Side-chain preferences of a minibinder against an archaeal BFN domain-containing protein

The target, a BFN domain-containing protein from Archaea, is represented by this sequence: MEKTEYVEGFEKVKIAGVFMSSLPEGASPVVFLENEEEKVLPIYIGAAEAFSIQTALEDMPYPRPLTHDLVLKILEGLDSSVEKVLIDDLNDGIFFARLIIRKNGGVFEFDARPSDSIALAVRCKAPVYVSTDVMEKASVGRDEYQIDGKSR

The starting design is a minibinder of 69 residues: GALPLSKALYEYLRALIGVAYRIYGGDEEGYAEFDRLAEEMKRQAARESDEALALAKFMINFMEDYLKQ

Modelled complex:
């Protein structure tokens, strides 16, 4: 039985993967988020976050704690957990995320980069949501990006 | 367009991480093995595409930097 939490004004997404995309200034890592309508949101990310997300998706933990491993250990040590990630704004080409942390009965919201929030969510299997407004502004159809690896 | 790592490149990444475990566990011969696998991964990636090579180099460089800390 699947359980879908409703978050008003948001769409649940899955992390479709980390890819390398060509830009005029060179190849750059991108994470793709996909909703249930096969719309894909590309978010360009840094090298360290790409490695972190990719190794977490493949269940290949690195032998020393990456930043995101350390953050989760700190949360665990403080009896806290990642509740969910909300990617809720796109302003001047920059995506913004809210990292929602639960501690006891309280909920705390932190401003975060989508890349860091996604790296944490993958590790602890927390849900990721994108606002409908951001999806409308920035998503593309899956066919337009050829996500399954065939160039051209 | 964007390209994922091929199955072959993922196997190299897994092997490199495995060697990193050996290095952090004190196996000094692991450094030479890491270097050999990293070069093999780059050669395989170069046969696939420029994008695959760029991604392989980026992941290898990240691991190399971590090993120096």
């Amino acid at each position: 039985m699947e359980k879908t939490e409703y978050v008003e004004g948001f769409e649940k997404v899955k992390i479709a993967g980390v890819f390398m995309s060509s830009l005029p200034e060179g190849a750059s890592p991108v994470v793709f988020l996909e909703n249930e309508e096969e719309k894909v949101l590309p978010i360009y990310i840094g090298a360290a976050e790409a490695f972190s997300i990719q190794t977490a998706l493949e269940d290949m933990p690195y032998p020393r704690p990456l930043t995101h491993d350390l953050v989760l250990k700190i949360l665990e040590g403080l009896d806290s957990s990642v509740e969910k990630v909300l990617i809720d704004d796109l302003n001047d080409g920059i995506f913004f995320a809210r990292l929602i942390i639960r501690k006891n009965g309280g909920v705390f919201e932190f401003d975060a980069r989508p890349s860091d929030s996604i790296a944490l969510a993958v590790r602890c299997k927390a849900p990721v949501y994108v606002s409908t407004d951001v999806m409308e502004k920035a998503s593309v159809g899956r066919d337009e990006y050829q996500i399954d690896g065939k160039s051209r | 367009g964007a390209l994922p790592l091929s199955k072959a490149l993922y196997e190299y990444l897994r092997a490199l991480i495995g060697v990193a475990y050996r290095i952090y566990g004190g196996d000094e011969e692991g450094y030479a093995e890491f270097d050999r696998l990293a070069e093999e991964m780059k050669r395989q990636a170069a046969r696939e595409s420029d994008e695959a090579l760029a991604l392989a180099k980026f992941m290898i460089n990240f691991m190399e930097d971590y090993l120096k800390q």

The site comprises a target strand bearing F19, M20 and S22, a helix bearing A47, F51, Q54 and E58, and a loop from M60 to L66. The binder's N-terminal loop lies against the strand, its helix 1 mainly meets the target loop, and its helix 3 spans all three elements. All structures and binding outcomes here are predictions from modelled interfaces, not measurements.

Round 1 makes the edit R14V in binder helix 1, which is expected to reduce affinity sharply. The arginine rests against target M60, whereas the valine variant yields no reliable bound structure. A short, branched residue may both miss the methionine and suit the helix poorly.

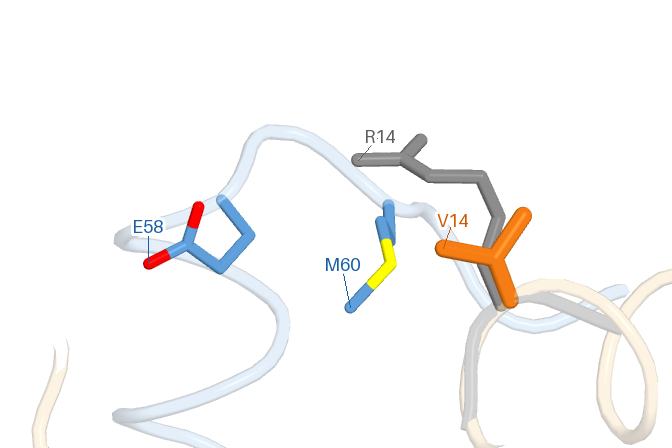
R14V is shown with the old side chain in gray, the new one in orange, and target E58 and M60 in blue. The close-ups each come from a single predicted structure, whose polar contacts are dashed; a bond that most other predictions lack is treated as absent in the text.

In round 2, L3Y in the N-terminal loop leaves predicted affinity about the same. Leucine and tyrosine both make a backbone-to-backbone hydrogen bond with target M20, and the ring adds no contact. The starting design remains the running best.

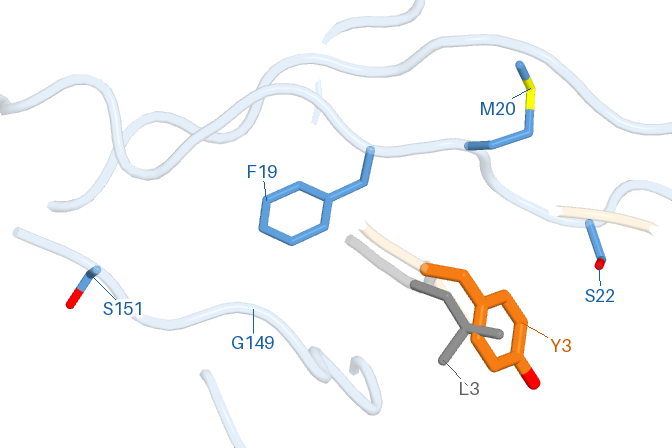
L3Y is shown near target F19, M20 and S22.

Round 3, L55E in helix 3, is computed to be strongly unfavorable. The leucine lies against target M20, and with glutamate the binder cannot be placed confidently. The likely cost is that of putting a charge against a nonpolar side chain.

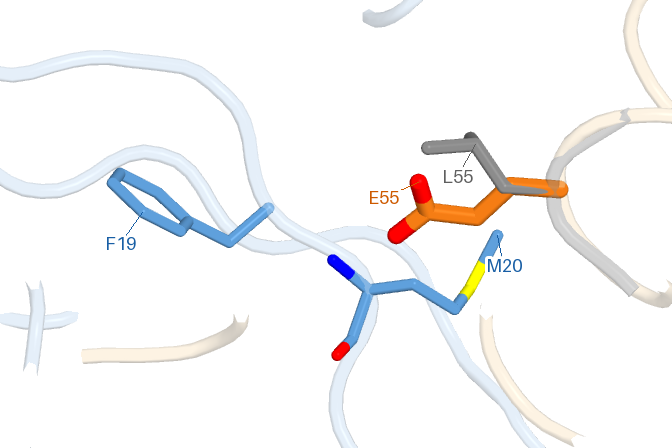
The L55E variant is laid onto the earlier pose, beside target F19 and M20.

A2Y, in round 4, is computed to be neutral. Alanine at this loop position touches target F19, S21 and F32, and tyrosine extends the patch to target V30 and Y145. The wider contact brings no evident benefit, and alanine stays.

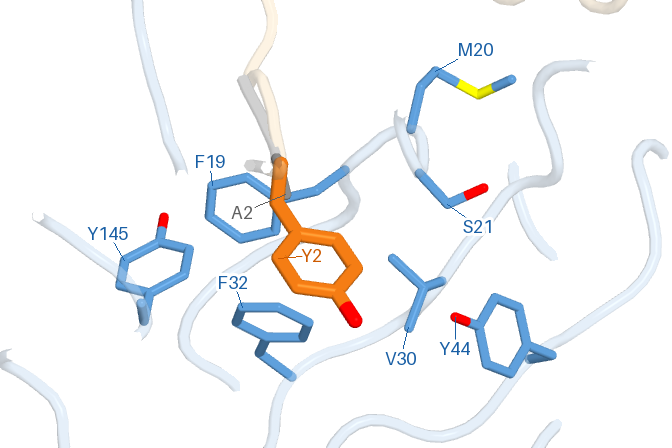
A2Y is shown among target F19, S21, V30, F32 and Y145.

Round 5 introduces F58W in helix 3, with little change in expected affinity. Either ring sits against target A47, so the larger indole finds no new partner. The edit is not kept.

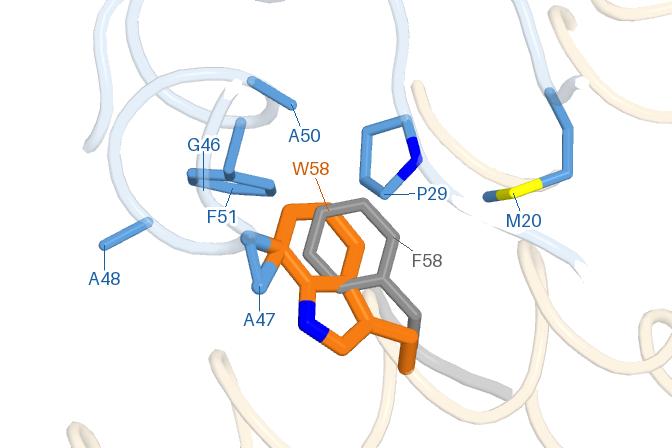
F58W is shown with target M20, P29, A47 and F51.

In round 6, E51F in helix 3 is expected to reduce affinity greatly. The glutamate forms a hydrogen bond with target S22, which a phenyl ring cannot reproduce. That loss or the added bulk may be responsible, but the variant's placement is too uncertain to tell.

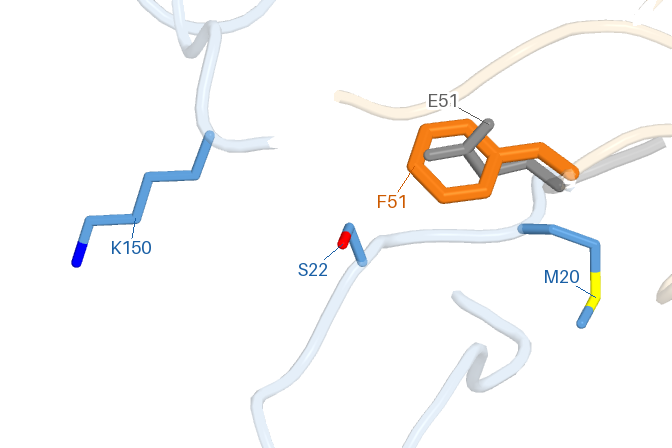
E51F is shown beside target M20, S22 and K150.

The round 7 edit, P4W, is computed to be unfavorable. The proline meets target F19, while tryptophan leaves the binding mode unresolved. A compact, rigid residue may help to shape the binder's loop against the strand.

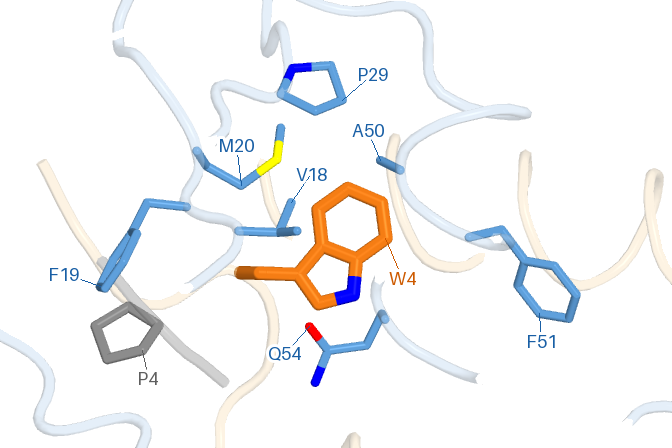
P4W is shown with target V18, F19, M20 and Q54.

Round 8 brings F62Y to helix 3, and predicted affinity is essentially unchanged. Tyrosine keeps the phenylalanine's contacts with target A48 and F51 but loses target L66. Elsewhere, binder E51 reaches target A27 and binder F58 reaches target A48, perhaps offsetting the loss. The running best is still the starting design.

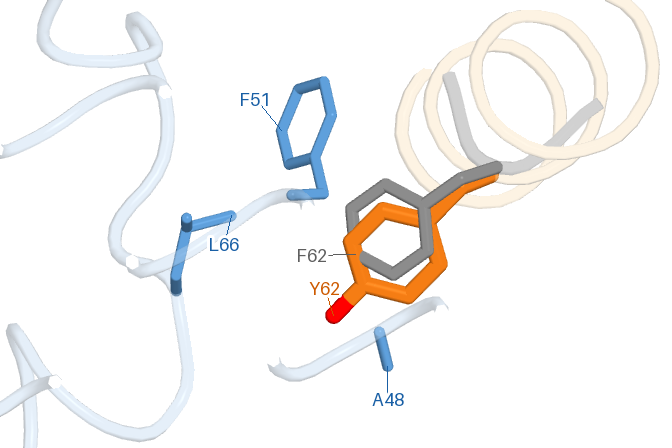
F62Y is shown among target A48, F51 and L66.

In round 9, M59Y in helix 3 is expected to enhance affinity. Like methionine, tyrosine lies against target F51 and Q54, but it also reaches target A50 and forms a hydrogen bond with Q54. A ring with a polar tip plausibly suits this mixed surface. Binder Y10 also gains a hydrogen bond to target E58, and binder A54 a contact with target M20. This variant becomes the running best.

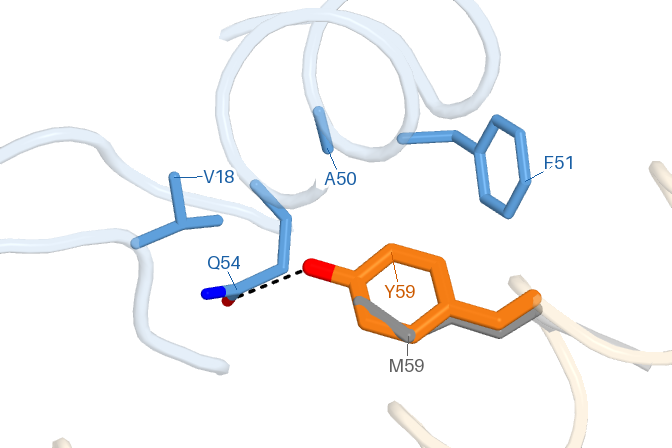
M59Y is shown with target V18, A50, F51 and Q54.

Y59I, in round 10, is computed to be highly unfavorable. The tyrosine engages target A50, F51 and Q54, whereas isoleucine gives no dependable complex. Since methionine is also accommodated here, short reach and branching near the backbone may matter in addition to the missing hydrogen bond. Tyrosine stays.

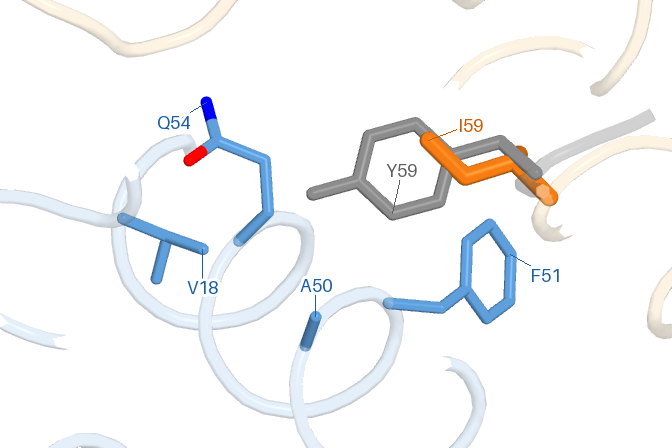
Y59I is shown beside target V18, A50, F51 and Q54.

Round 11 makes Y21F in helix 1, an edit expected to reduce affinity. The ring still meets target Y62 and P63, but both the contact with target P61 and the hydrogen bond to its backbone disappear. Binder I17 also parts from target M60. The hydroxyl therefore appears to fasten this helix to the target loop.

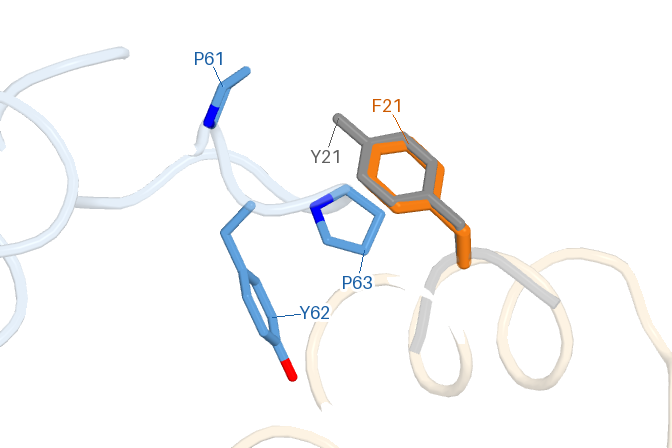
Y21F is shown against target P61, Y62 and P63.

For L3F in round 12, the computed effect is negligible. In the running best, binder L3 now only grazes target V18, F19 and M20, and phenylalanine merely brushes F19. Binder Y10 loses its hydrogen bond to target E58 without apparent cost. The edit is set aside.

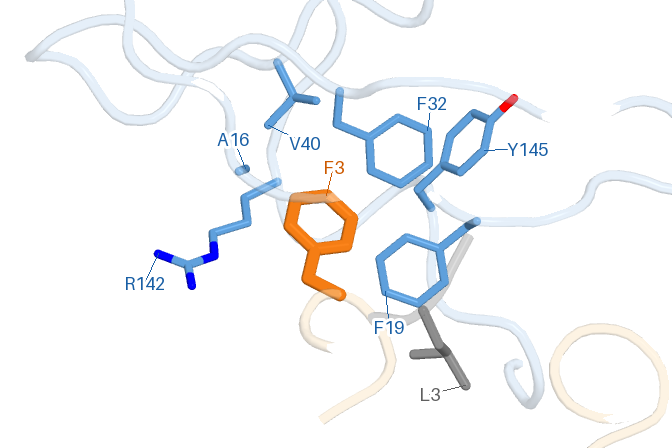
L3F is shown with the old binder laid onto the new pose, near target F19, F32 and Y145.

In round 13, L3V is expected to enhance affinity greatly. The leucine's glancing contacts give way to a backbone hydrogen bond with target M20, and binder L5 gains a contact with target Q54. Valine favors extended conformations, which may help the loop pair with the target strand. The bond alone is an incomplete explanation, since leucine and tyrosine also form it in the starting background. The running best now carries L3V/M59Y.

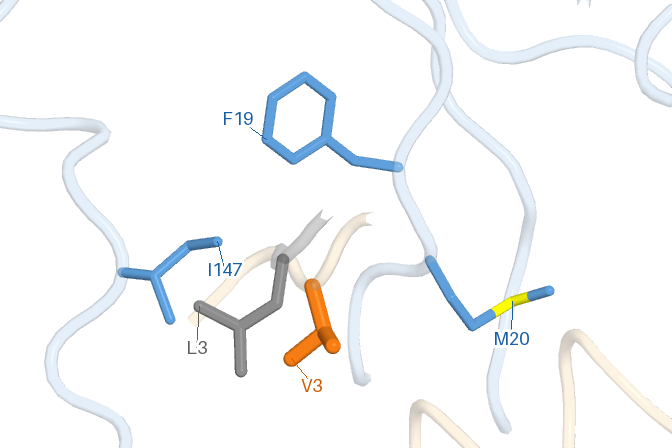
L3V is shown near target F19, M20 and I147.

Round 14, M63L in helix 3, is computed to be unfavorable. Both residues touch target F51 and Y62, but binder F62 loses target L66, and binder Y66 loses its contact with target R64 and its hydrogen bond to the backbone of target P65. The branched leucine may shift this end of the helix away from the target loop.

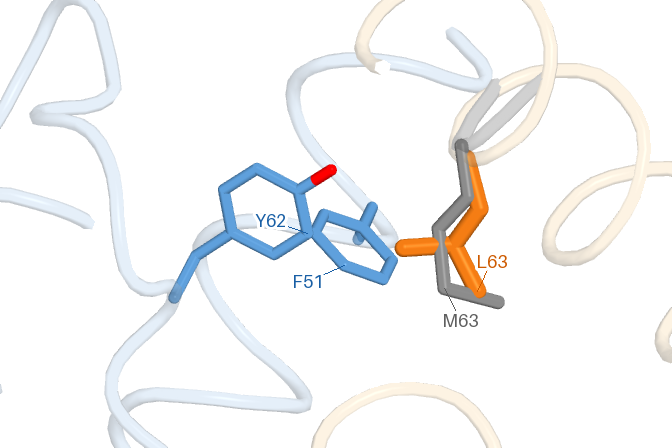
M63L is shown beside target F51 and Y62.

Predicted affinity holds steady with A54S in round 15. Either small residue on helix 3 touches target M20, and the hydroxyl finds no hydrogen-bond partner on the target. Alanine is retained.

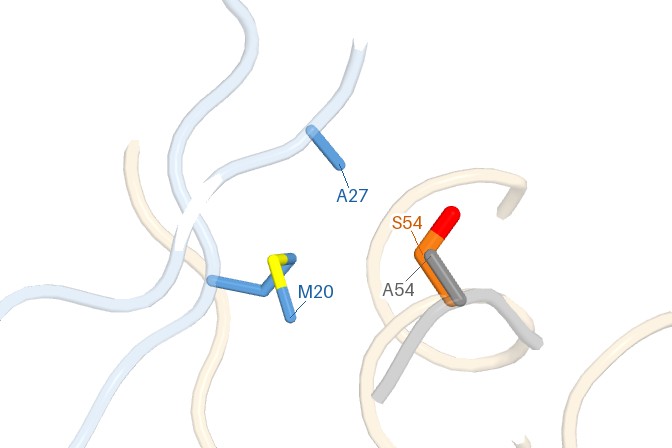
A54S is shown with target M20 and A27.

In round 16, M63Q is computed to be neutral and is not carried forward. Glutamine preserves the contacts with target F51 and Y62. Binder Y10 trades hydrogen bonds to target Q54 and E58 for contact with target M60, and binder Y24 loses target Y62. Taken with M63L, this suggests that length and flexibility matter more here than hydrophobicity.

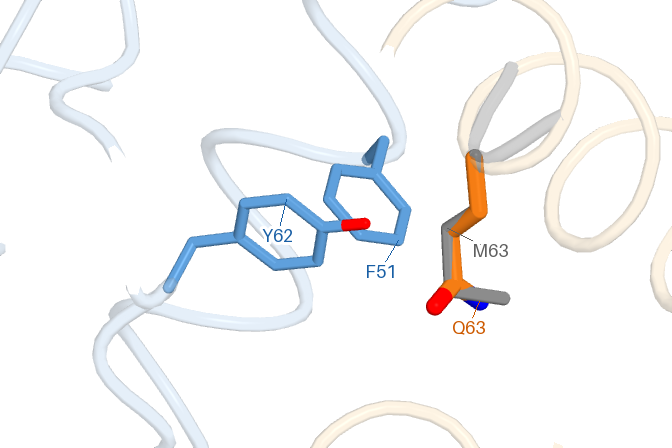
M63Q is shown against target F51 and Y62.

Round 17 introduces Y66W in helix 3, which is expected to reduce affinity. Tryptophan keeps the contacts with target Y62 and R64, but loses target L66 and the hydrogen bond to the backbone of target P65. The indole probably cannot place a donor where tyrosine holds its hydroxyl.

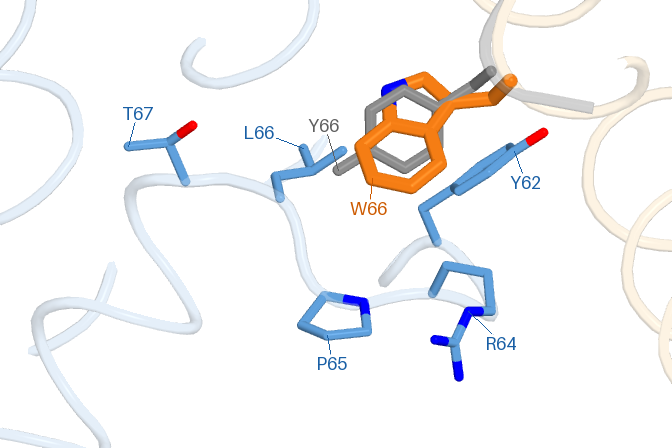
Y66W is shown among target Y62, R64, P65 and L66.

F58M, in round 18, is computed to be favorable and joins the running best. Methionine meets target M20, P29 and A47, just as phenylalanine does in this background. Binder A2 gains target S21, while binder Y10 again exchanges its hydrogen bonds for contact with target M60. These contacts do not clearly explain the result, although a flexible chain may fit better than either phenylalanine or tryptophan.

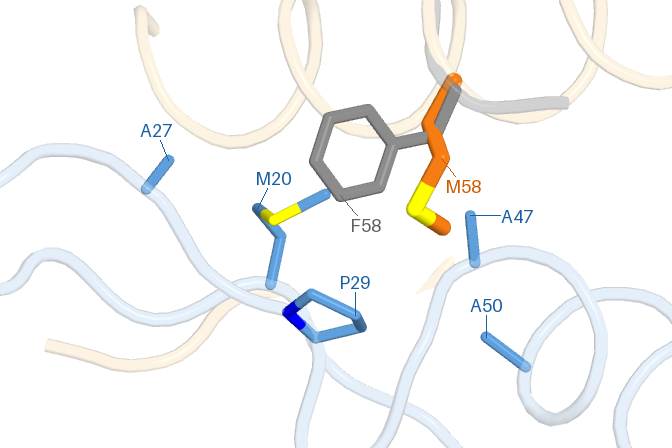
F58M is shown with target M20, A27, P29, A47 and A50.

The best design overall carries L3V/F58M/M59Y and is predicted to bind far better than the start: GAVPLSKALYEYLRALIGVAYRIYGGDEEGYAEFDRLAEEMKRQAARESDEALALAKMYINFMEDYLKQ

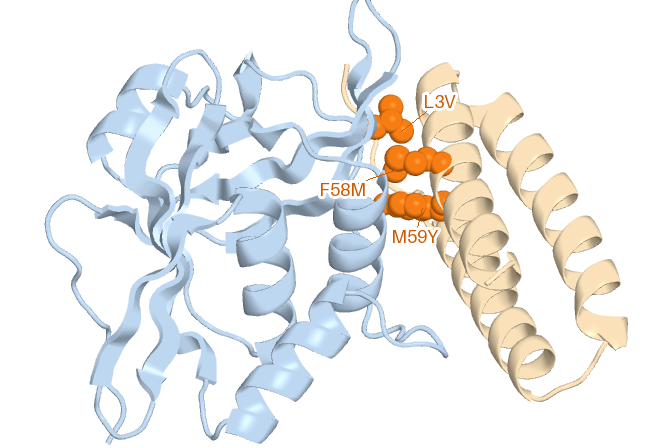
The whole final complex is shown with the target in pale blue, the binder in pale orange, and the side chains that differ from the start as orange spheres.

Along the target strand, the predictions favor valine at binder position 3, pairing through its backbone with target M20, and proline at 4 against target F19. They also favor a hydrogen-bonding glutamate at binder position 51 for target S22, and nonpolar leucine and methionine at 55 and 58 around target M20. Against the target helix, the preference is for tyrosine at binder position 59, which combines packing with a hydrogen bond to target Q54, and for a long, flexible chain at 63. The target loop is best served by arginine at binder position 14 and by tyrosines at 21 and 66, which bond to its backbone.

The predictions disfavor the branched aliphatic replacements tried at binder positions 14, 59 and 63, a negative charge at 55, bulky rings at 4 and 51, and loss of the tyrosine hydroxyl at 21 or 66. Larger aromatic residues at 2, 3, 58 and 62 are tolerated but bring no computed gain, so this target appears to reward shape and well-placed hydrogen bonds more than added size.